Interviewer: The target is an NTP transferase domain-containing protein from Pseudomaricurvus sp. HS19: MGSNKALLAWGNVRLVDHLLGLLQSQCRQVLVSTNTVIDALPATVPQLSDTITDAGPLGGVLTGLEWLQQYSTDEWLLSCAVDTPGIPADLLASLIRAWESGSGVVVPVYQQRLHPTCSLWHRSVASQLRRYLEDGERRMLRFLDSTSHSLAAFDDRDGDPFINLNTPEELAGQQSQPHRP

The starting design is a 75-residue minibinder: NRYLAILARYKALKKSGEVKSPEEARRILEDLEEGAESYRRKYRSGENSKEYQEIQFQFAALYPYFKELLRRLEQ

Co-folded model of the target and the binder:
């Protein structure tokens, strides 16, 4: 079994439950990046606050990577955005297969569109990422430009598995959810 | 905090590798699960607790280790 952790960022509890199921089938431990407790999640799913506030998705990634360095011997963190309900069941295996030696990040690609919020991150990236965020930078693609990374193609799928559900209308079509307090 | 002390004990057992019995590994997992439920309820609405964050950090390292250990011991 791979030694990986998954980290989610979100705003919709039903999407969180769906993604939790998909990620638990692929990862030994799922970690949830949140500033407030989500009661709907099992107590065995740790919920962590970001150490650098207002850092967007990279803030959650940093928190997971620093946890790996302090408390784990696992090498890799799998990140996943909560608003990507089409996440492949073989996401982790596909990213691992695409890894190229020396790369700190493996980024899924569909028809040349990068989806870095659903990436595989090596533990060694933590210090570079912390410095990037401490300097006030937040942009995901700019960080990747400065970081050795591999691309994992998913072009053999029926449509982009990493499409975000960004509007309430799109979310309402699948689930009825209250906002978190 | 007593739960942090319990987690420290299980961290030491992980480091030493001395747990060899599936019954002991199962008992540790049950302890970890019960503690996680208890502390979640205690801190349900709080976002301020460094204690809760520390508990979550240590739990995240211990729980998967003992789950995998149990799986291996039962093969």
């Amino acid at each position: 079994m791979g030694s990986n952790k998954a980290l989610l960022a979100w705003g919709n509890v039903r999407l969180v439950d769906h993604l939790l199921g998909l990620l638990q089938s692929q990862c030994r431990q799922v970690l949830v990046s949140t500033n407030t407790v989500i009661d709907a999640l099992p107590a065995t799913v740790p919920q962590l606050s970001d150490t650098i506030t207002d850092a967007g998705p990279l803030g959650g990634v940093l928190t997971g990577l620093e946890w790996l360095q302090q408390y784990s011997t696992d090498e890799w963190l799998l990140s996943c955005a909560v608003d990507t309900p089409g996440i492949p069941a073989d996401l982790l295996a596909s990213l691992i297969r695409a890894w190229e030696s020396g790369s700190g990040v493996v980024v899924p690609v569909y028809q040349q569109r990068l989806h870095p919020t659903c990436s595989l991150w090596h533990r060694s990236v933590a210090s570079q990422l912390r410095r990037y965020l401490e300097d006030g930078e937040r942009r995901m693609l700019r960080f990747l430009d400065s970081t050795s990374h591999s691309l994992a193609a998913f072009d053999d799928r029926d449509g982009d598995p990493f499409i975000n559900l960004n509007t309430p209308e799109e979310l309402a079509g699948q689930q009825s959810q209250p906002h978190r307090p | 905090n007593r739960y942090l002390a319990i987690l420290a004990r299980y961290k030491a057992l992980k480091k030493s590798g001395e747990v060899k019995s599936p019954e002991e590994a199962r008992r540790i997992l049950e302890d970890l699960e019960e503690g996680a439920e208890s502390y979640r309820r205690k801190y349900r609405s709080g976002e301020n607790s460094k204690e809760y964050q520390e508990i979550q950090f240590q739990f995240a390292a211990l729980y998967p280790y003992f789950k995998e250990l149990l799986r291996r011991l039962e093969q």

Where do they meet?

Designer: The binder's second helix lies against a target loop around D39 to A43. Its third helix runs across target T44, P46, L48 and S49, reaching helical W67 and Y71 and strand residue Q29. All structures and outcomes here come from structure prediction, not measurement, and real binding may differ.

Interviewer: Each step changes the incumbent, the best binder so far. We begin in the third helix with Y52->V, F57->K and A60->F. Y52 grazes target V37, F57 packs against target L48, W67 and Y71, and A60 against target P46 and W67. Better or worse?

Designer: Predicted to be worse, with no reliable placement on the target. A buried charge or crowding at 60 could be responsible, but the substitutions aren't separated. The starting design stays.

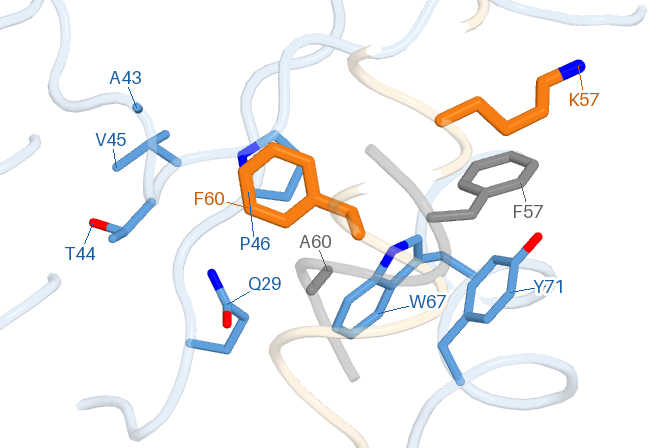
A60->F and F57->K near target P46, W67 and Y71, with old side chains gray, new ones orange and target residues blue. Throughout, dashed lines are the polar contacts of just the one model drawn; some don't hold up in repeat predictions, and the text doesn't count them.

Interviewer: E47 and N48, in the binder's loop, have no lasting target contact. What would you anticipate from E47->F and N48->R?

Designer: A predicted improvement, and both carry forward. F47 lies against target T34 through V37, Q47 and S49, while R48 hydrogen-bonds to the backbone of target N35. Together they probably turn an idle loop into binding surface.

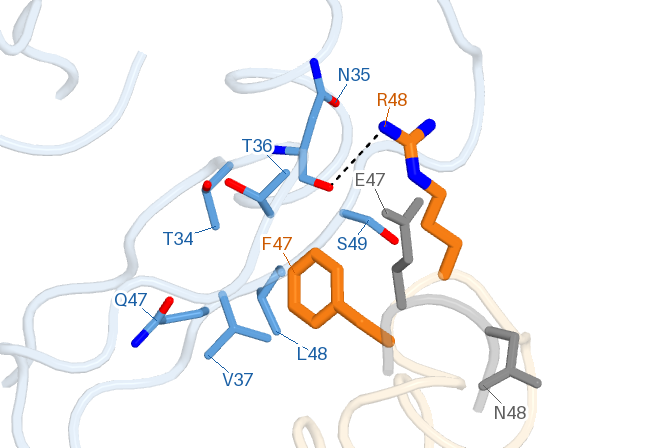
E47->F and N48->R beside target T34 through V37, Q47 and S49.

Interviewer: Second-helix A36 touches target A43, and third-helix A61 touches target Y71. Is binding better after A36->G and A61->I?

Designer: No, the prediction is far worse, without a dependable pose. Glycine may loosen the helix, or isoleucine may fit poorly. Neither is kept.

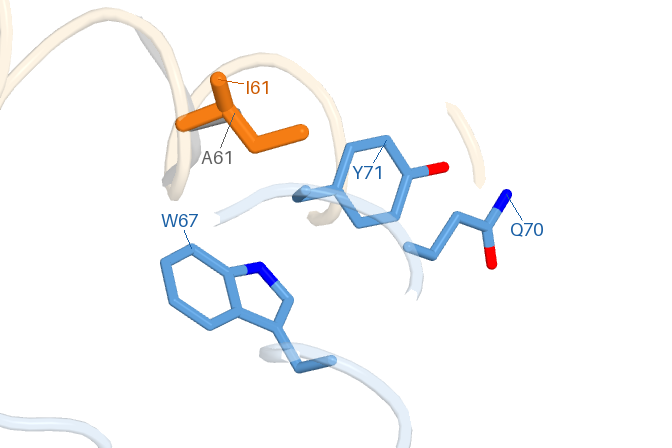
A61->I near target W67 and Y71, with the variant overlaid on the incumbent's pose.

Interviewer: Binder F47 covers target T34 through V37, Q47 and S49. Will the target be held less tightly after F47->V?

Designer: About equally tightly, in the model. Valine makes no lasting contact, but binder R40 and R48 gain hydrogen bonds to the target backbone, which may compensate. The ring seems dispensable here, though the incumbent retains it.

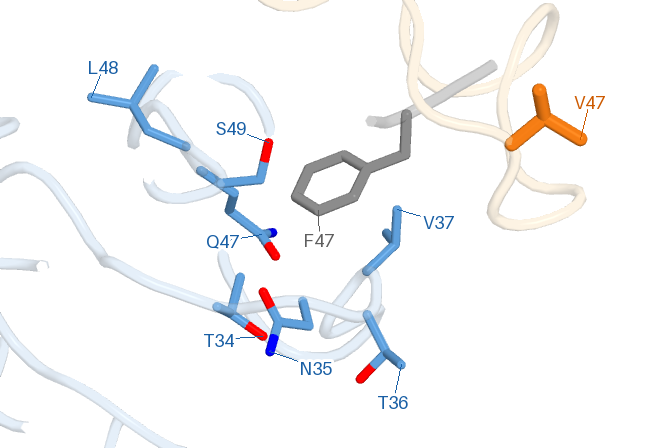
F47->V beside target T34 through V37.

Interviewer: Next, E37->F in the second helix, where glutamate touches target A43, and F47->L on that same loop patch. Does this weaken or strengthen binding?

Designer: Neither; predicted binding holds steady. F37 still rests on target A43, and L47 loses the patch while binder Q56 and F59 gain packing. Those shifts may cancel. The incumbent stands.

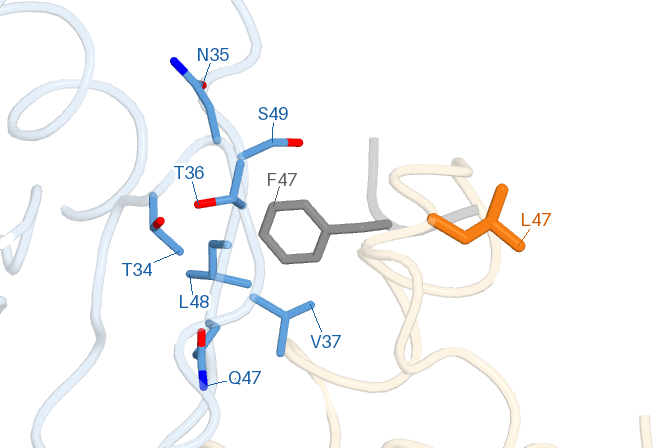
F47->L near target T34 through V37 and Q47.

Interviewer: Imagine E33->Q, E37->L and R40->I, all in the second helix. E33 touches target T44, and E37 target A43. R40 packs on target V37 and A43 and hydrogen-bonds to the backbone of I38, D39 and L41. How would affinity compare?

Designer: Much lower predicted affinity, and no convincing pose, so all are dropped. Arginine suits a loop with exposed carbonyls, and isoleucine's side chain cannot hydrogen-bond to them. That is my suspicion, although R40->I isn't isolated.

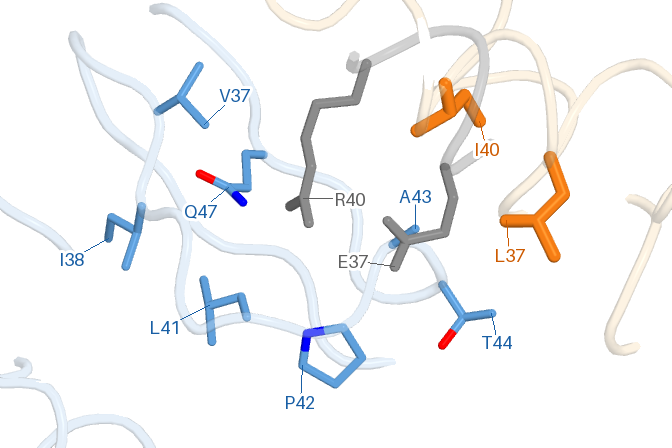
R40->I and E37->L along target V37, I38, L41 and A43.

Interviewer: Take F47->W, on the patch around target N35, with Q53->L. Third-helix Q53 packs on target L48 and S49 and hydrogen-bonds to S49's backbone and side chain. Better or worse than the incumbent?

Designer: Far worse in the prediction, which finds no settled pose. Leucine cannot make glutamine's hydrogen bonds, and tryptophan may be too large. Both are discarded.

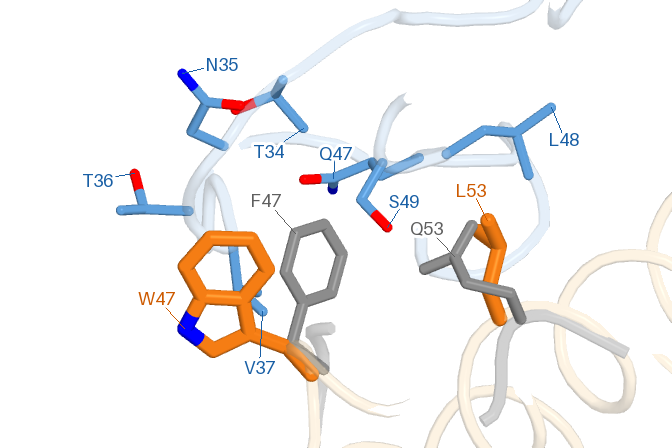
F47->W and Q53->L near target V37, L48 and S49, overlaid on the incumbent's pose.

Interviewer: Y63, in the third helix, leans on target T44. What do you expect from Y63->E?

Designer: A large predicted decline, with the placement uncertain, so tyrosine stays. Its ring probably shelters the threonine in a way a charged carboxylate cannot.

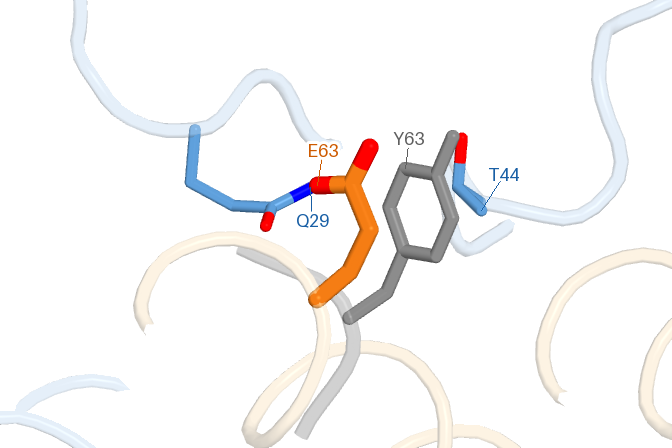
Y63->E near target Q29 and T44.

Interviewer: Is binding better after F47->P and A61->P, replacing the ring on the target's N35 patch and the alanine against target Y71?

Designer: No, it's computed to be worse, and we keep neither. P47 has no lasting contact, and P61 touches target W67 instead of Y71. Proline may distort the third helix or constrain the loop.

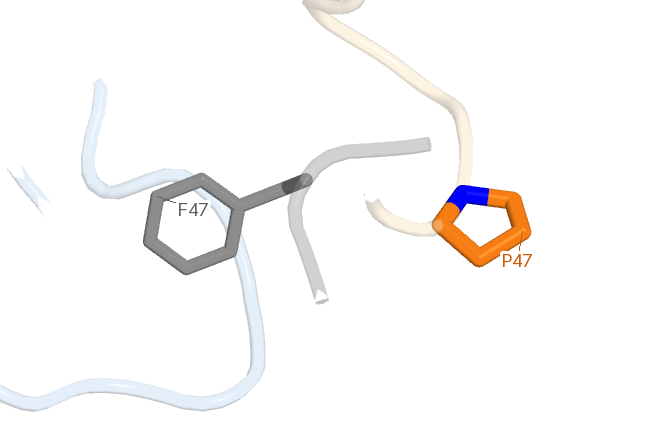
F47->P, with the old binder overlaid on the new pose and no target residue near enough to draw.

Interviewer: Will binding be looser after Q53->Y alone, where glutamine packs on target L48 and hydrogen-bonds to S49?

Designer: Yes, much looser by prediction, with no trustworthy pose. Glutamine stays. Its slim amide seems suited to target S49, and neither leucine nor tyrosine reproduces that group.

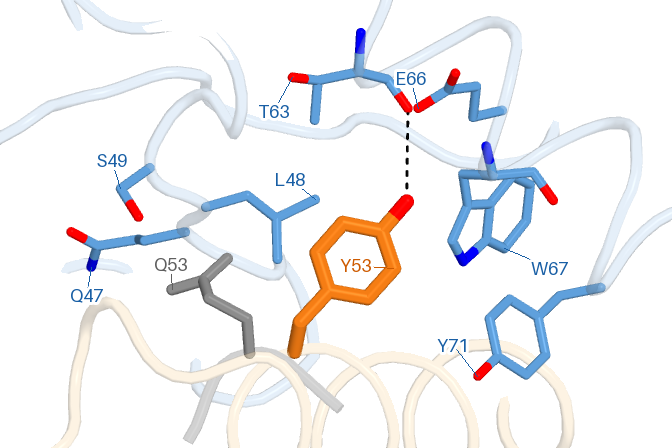
Q53->Y near target Q47, L48, S49 and W67.

Interviewer: Now E33->A, F57->S and A61->V. E33 touches target T44, F57 spans target L48, W67 and Y71, and A61 meets Y71. Weaker or stronger?

Designer: Much stronger in the model, making this the incumbent. S57 hydrogen-bonds to target W67, both S57 and V61 pack against W67 and Y71, and A33 only brushes target T44. Smaller residues at 33 and 57 with a modestly larger one at 61 may seat the binder better, but the credit is shared.

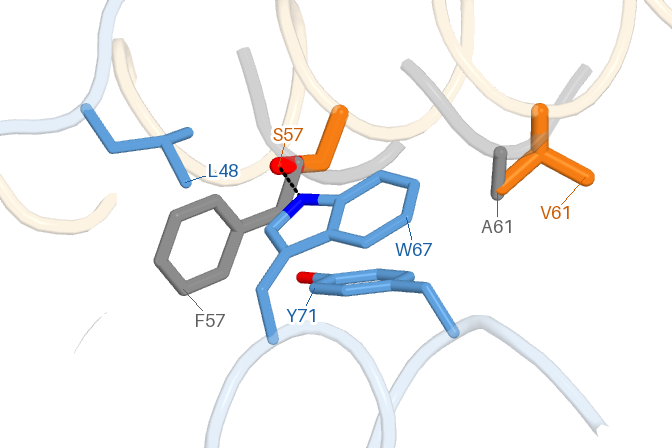
F57->S and A61->V facing target L48, W67 and Y71.

Interviewer: Picture E37->Q, R40->A and F47->Y. Binder E37 now hydrogen-bonds to the backbone of target A43, R40 to that of target L41, and F47 covers its usual patch. How does affinity compare?

Designer: It's predicted to be far lower, with no credible pose. Losing R40 is again a plausible cause, though the other substitutions could contribute. None carries forward.

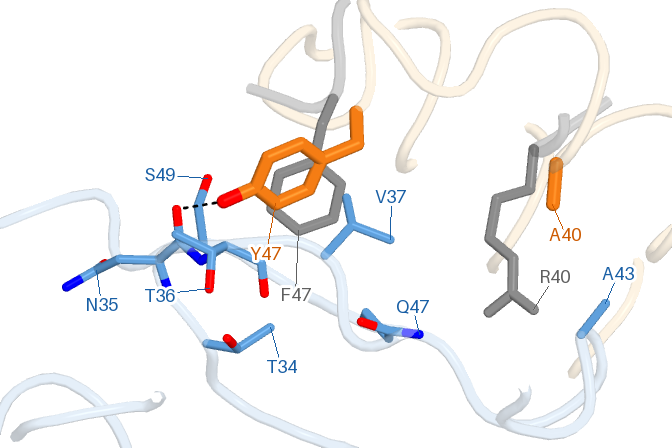
F47->Y and R40->A near target N35, V37 and A43.

Interviewer: And F47->N by itself, replacing the ring against target T34 through V37, Q47 and S49: better or worse?

Designer: The model says far worse, so phenylalanine remains. N47 touches only target V37, and binder Q53 loses its hydrogen bond to target Q47's backbone. Valine was tolerated with no lasting contact, so lost packing alone doesn't explain this. Polarity may matter, or this incumbent may depend more on the ring.

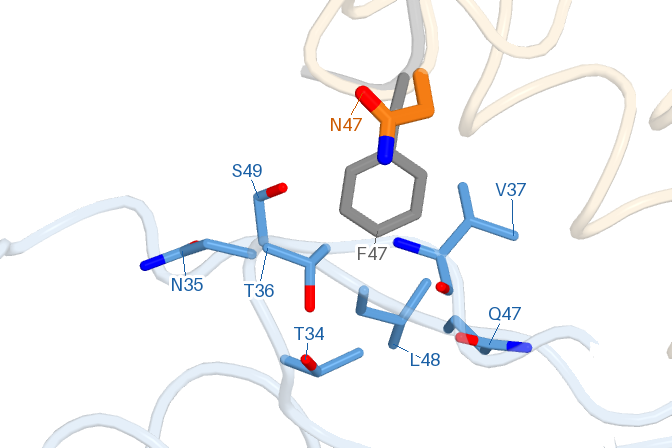
F47->N beside target V37, Q47 and S49.

Interviewer: Binder A33 brushes target T44, loop residue R44 forms a salt bridge with target D39, and V61 meets target W67 and Y71. What do you anticipate from A33->T, R44->M and V61->F?

Designer: A steep predicted decline, and all are dropped. T33 packs on target T44, but M44 only skims target V37 and D39, and F61 keeps Y71 while losing W67. The missing charge pair and the bulk at 61 are both suspects.

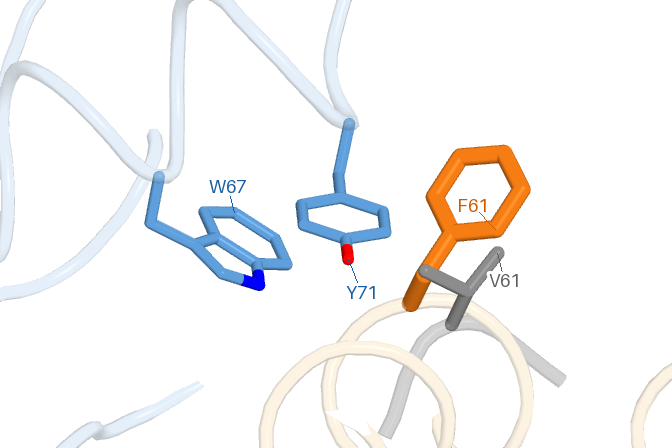
V61->F against target W67 and Y71.

Interviewer: Binder A36 sits against target A43. Is binding better after A36->L?

Designer: No, predicted binding is far worse, so alanine stays. Leucine still touches target A43, but binder E37 loses its hold there and R40 leaves target V37. The larger side chain probably props the helix away from the loop.

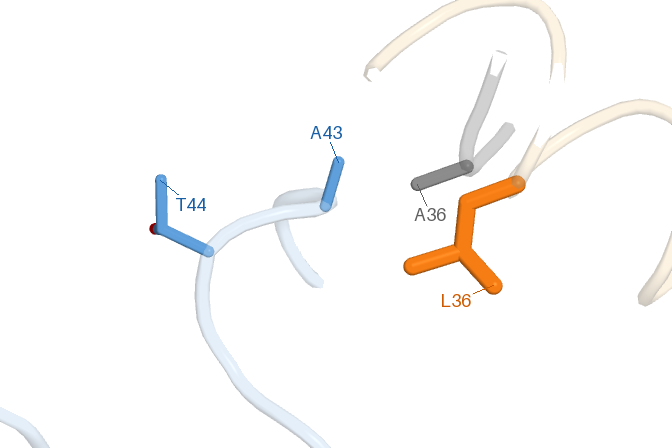
A36->L next to target A43 and T44.

Interviewer: Binder A60 packs on target P46, and its backbone hydrogen-bonds to target Q29. Is the target held less tightly after A60->G?

Designer: No, more tightly by prediction, and this becomes the incumbent. G60 gives up target P46 but keeps the bond to Q29. Binder P64 gains packing on target Q29, A36 on target T44, and R40 bonds to target D39's backbone. Removing the methyl may let the helix settle closer, consistent with the earlier decline involving A60->F.

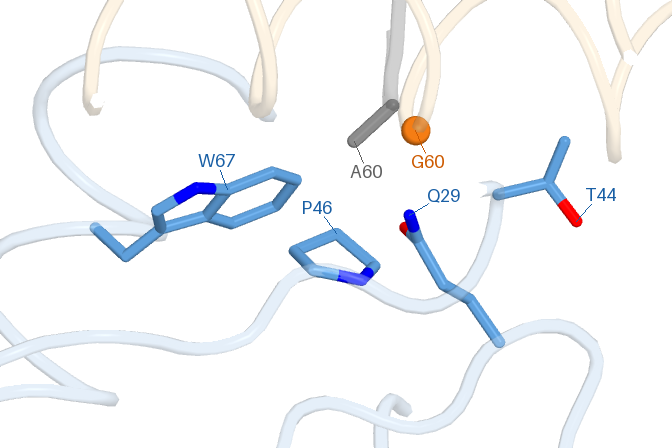
A60->G among target Q29, T44, P46 and W67.

Interviewer: Third-helix E54 now only grazes target Y71. Does E54->R weaken or strengthen binding?

Designer: Neither, according to the prediction. Arginine also just grazes that ring, so charge probably matters little at this edge. Glutamate stays.

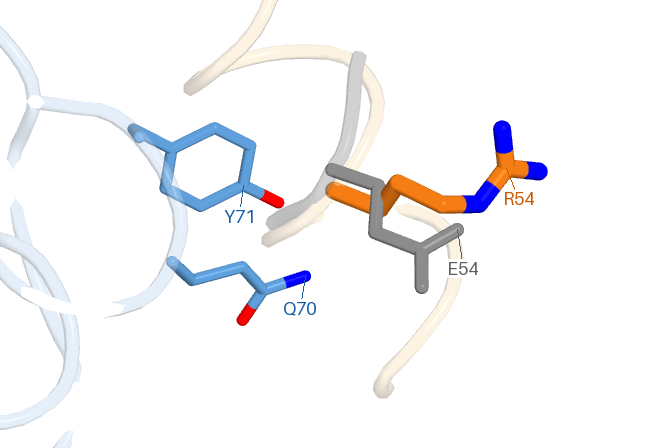
E54->R near target Q70 and Y71.

Interviewer: Which design comes out best?

Designer: The one carrying E33->A, E47->F, N48->R, F57->S, A60->G and A61->V. It has a confidently modelled interface and is predicted to bind far better than the start: NRYLAILARYKALKKSGEVKSPEEARRILEDLAEGAESYRRKYRSGFRSKEYQEIQSQFGVLYPYFKELLRRLEQ

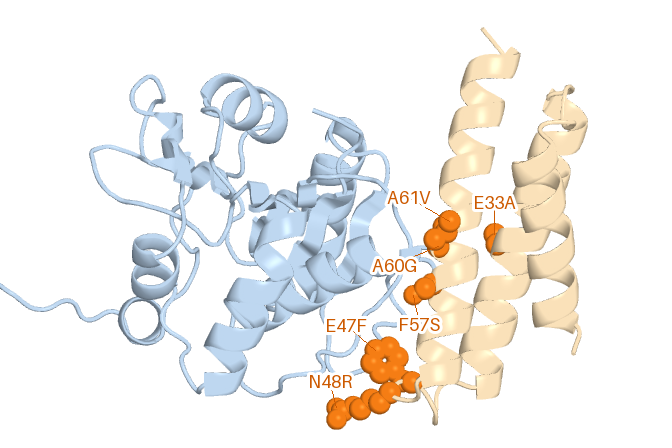
The whole final complex, with the target pale blue, the binder pale orange and side chains that differ from the start as orange spheres.

Interviewer: What does this target want from a binder?

Designer: The predictions favor polar side chains that reach its loops: binder R40 to the backbone of target I38, D39 and L41, R44 to D39's charge, R48 to N35, and Q53 to Q47 and S49. Of these, only Q53 is changed in isolation.

They also favor small residues where the helices come close: alanine at binder 36, glycine at 60, and serine at 57 together with valine at 61 against target W67 and Y71. Tyrosine suits binder 63. Phenylalanine suits 47, although valine and leucine are tolerated in an earlier incumbent.

They argue against bulk at binder 36, tyrosine at 53, glutamate at 63 and asparagine at 47. Less certainly, because other substitutions come along, they discourage large residues at 60 and 61, proline in the third helix, and removing the arginines at 40 and 44.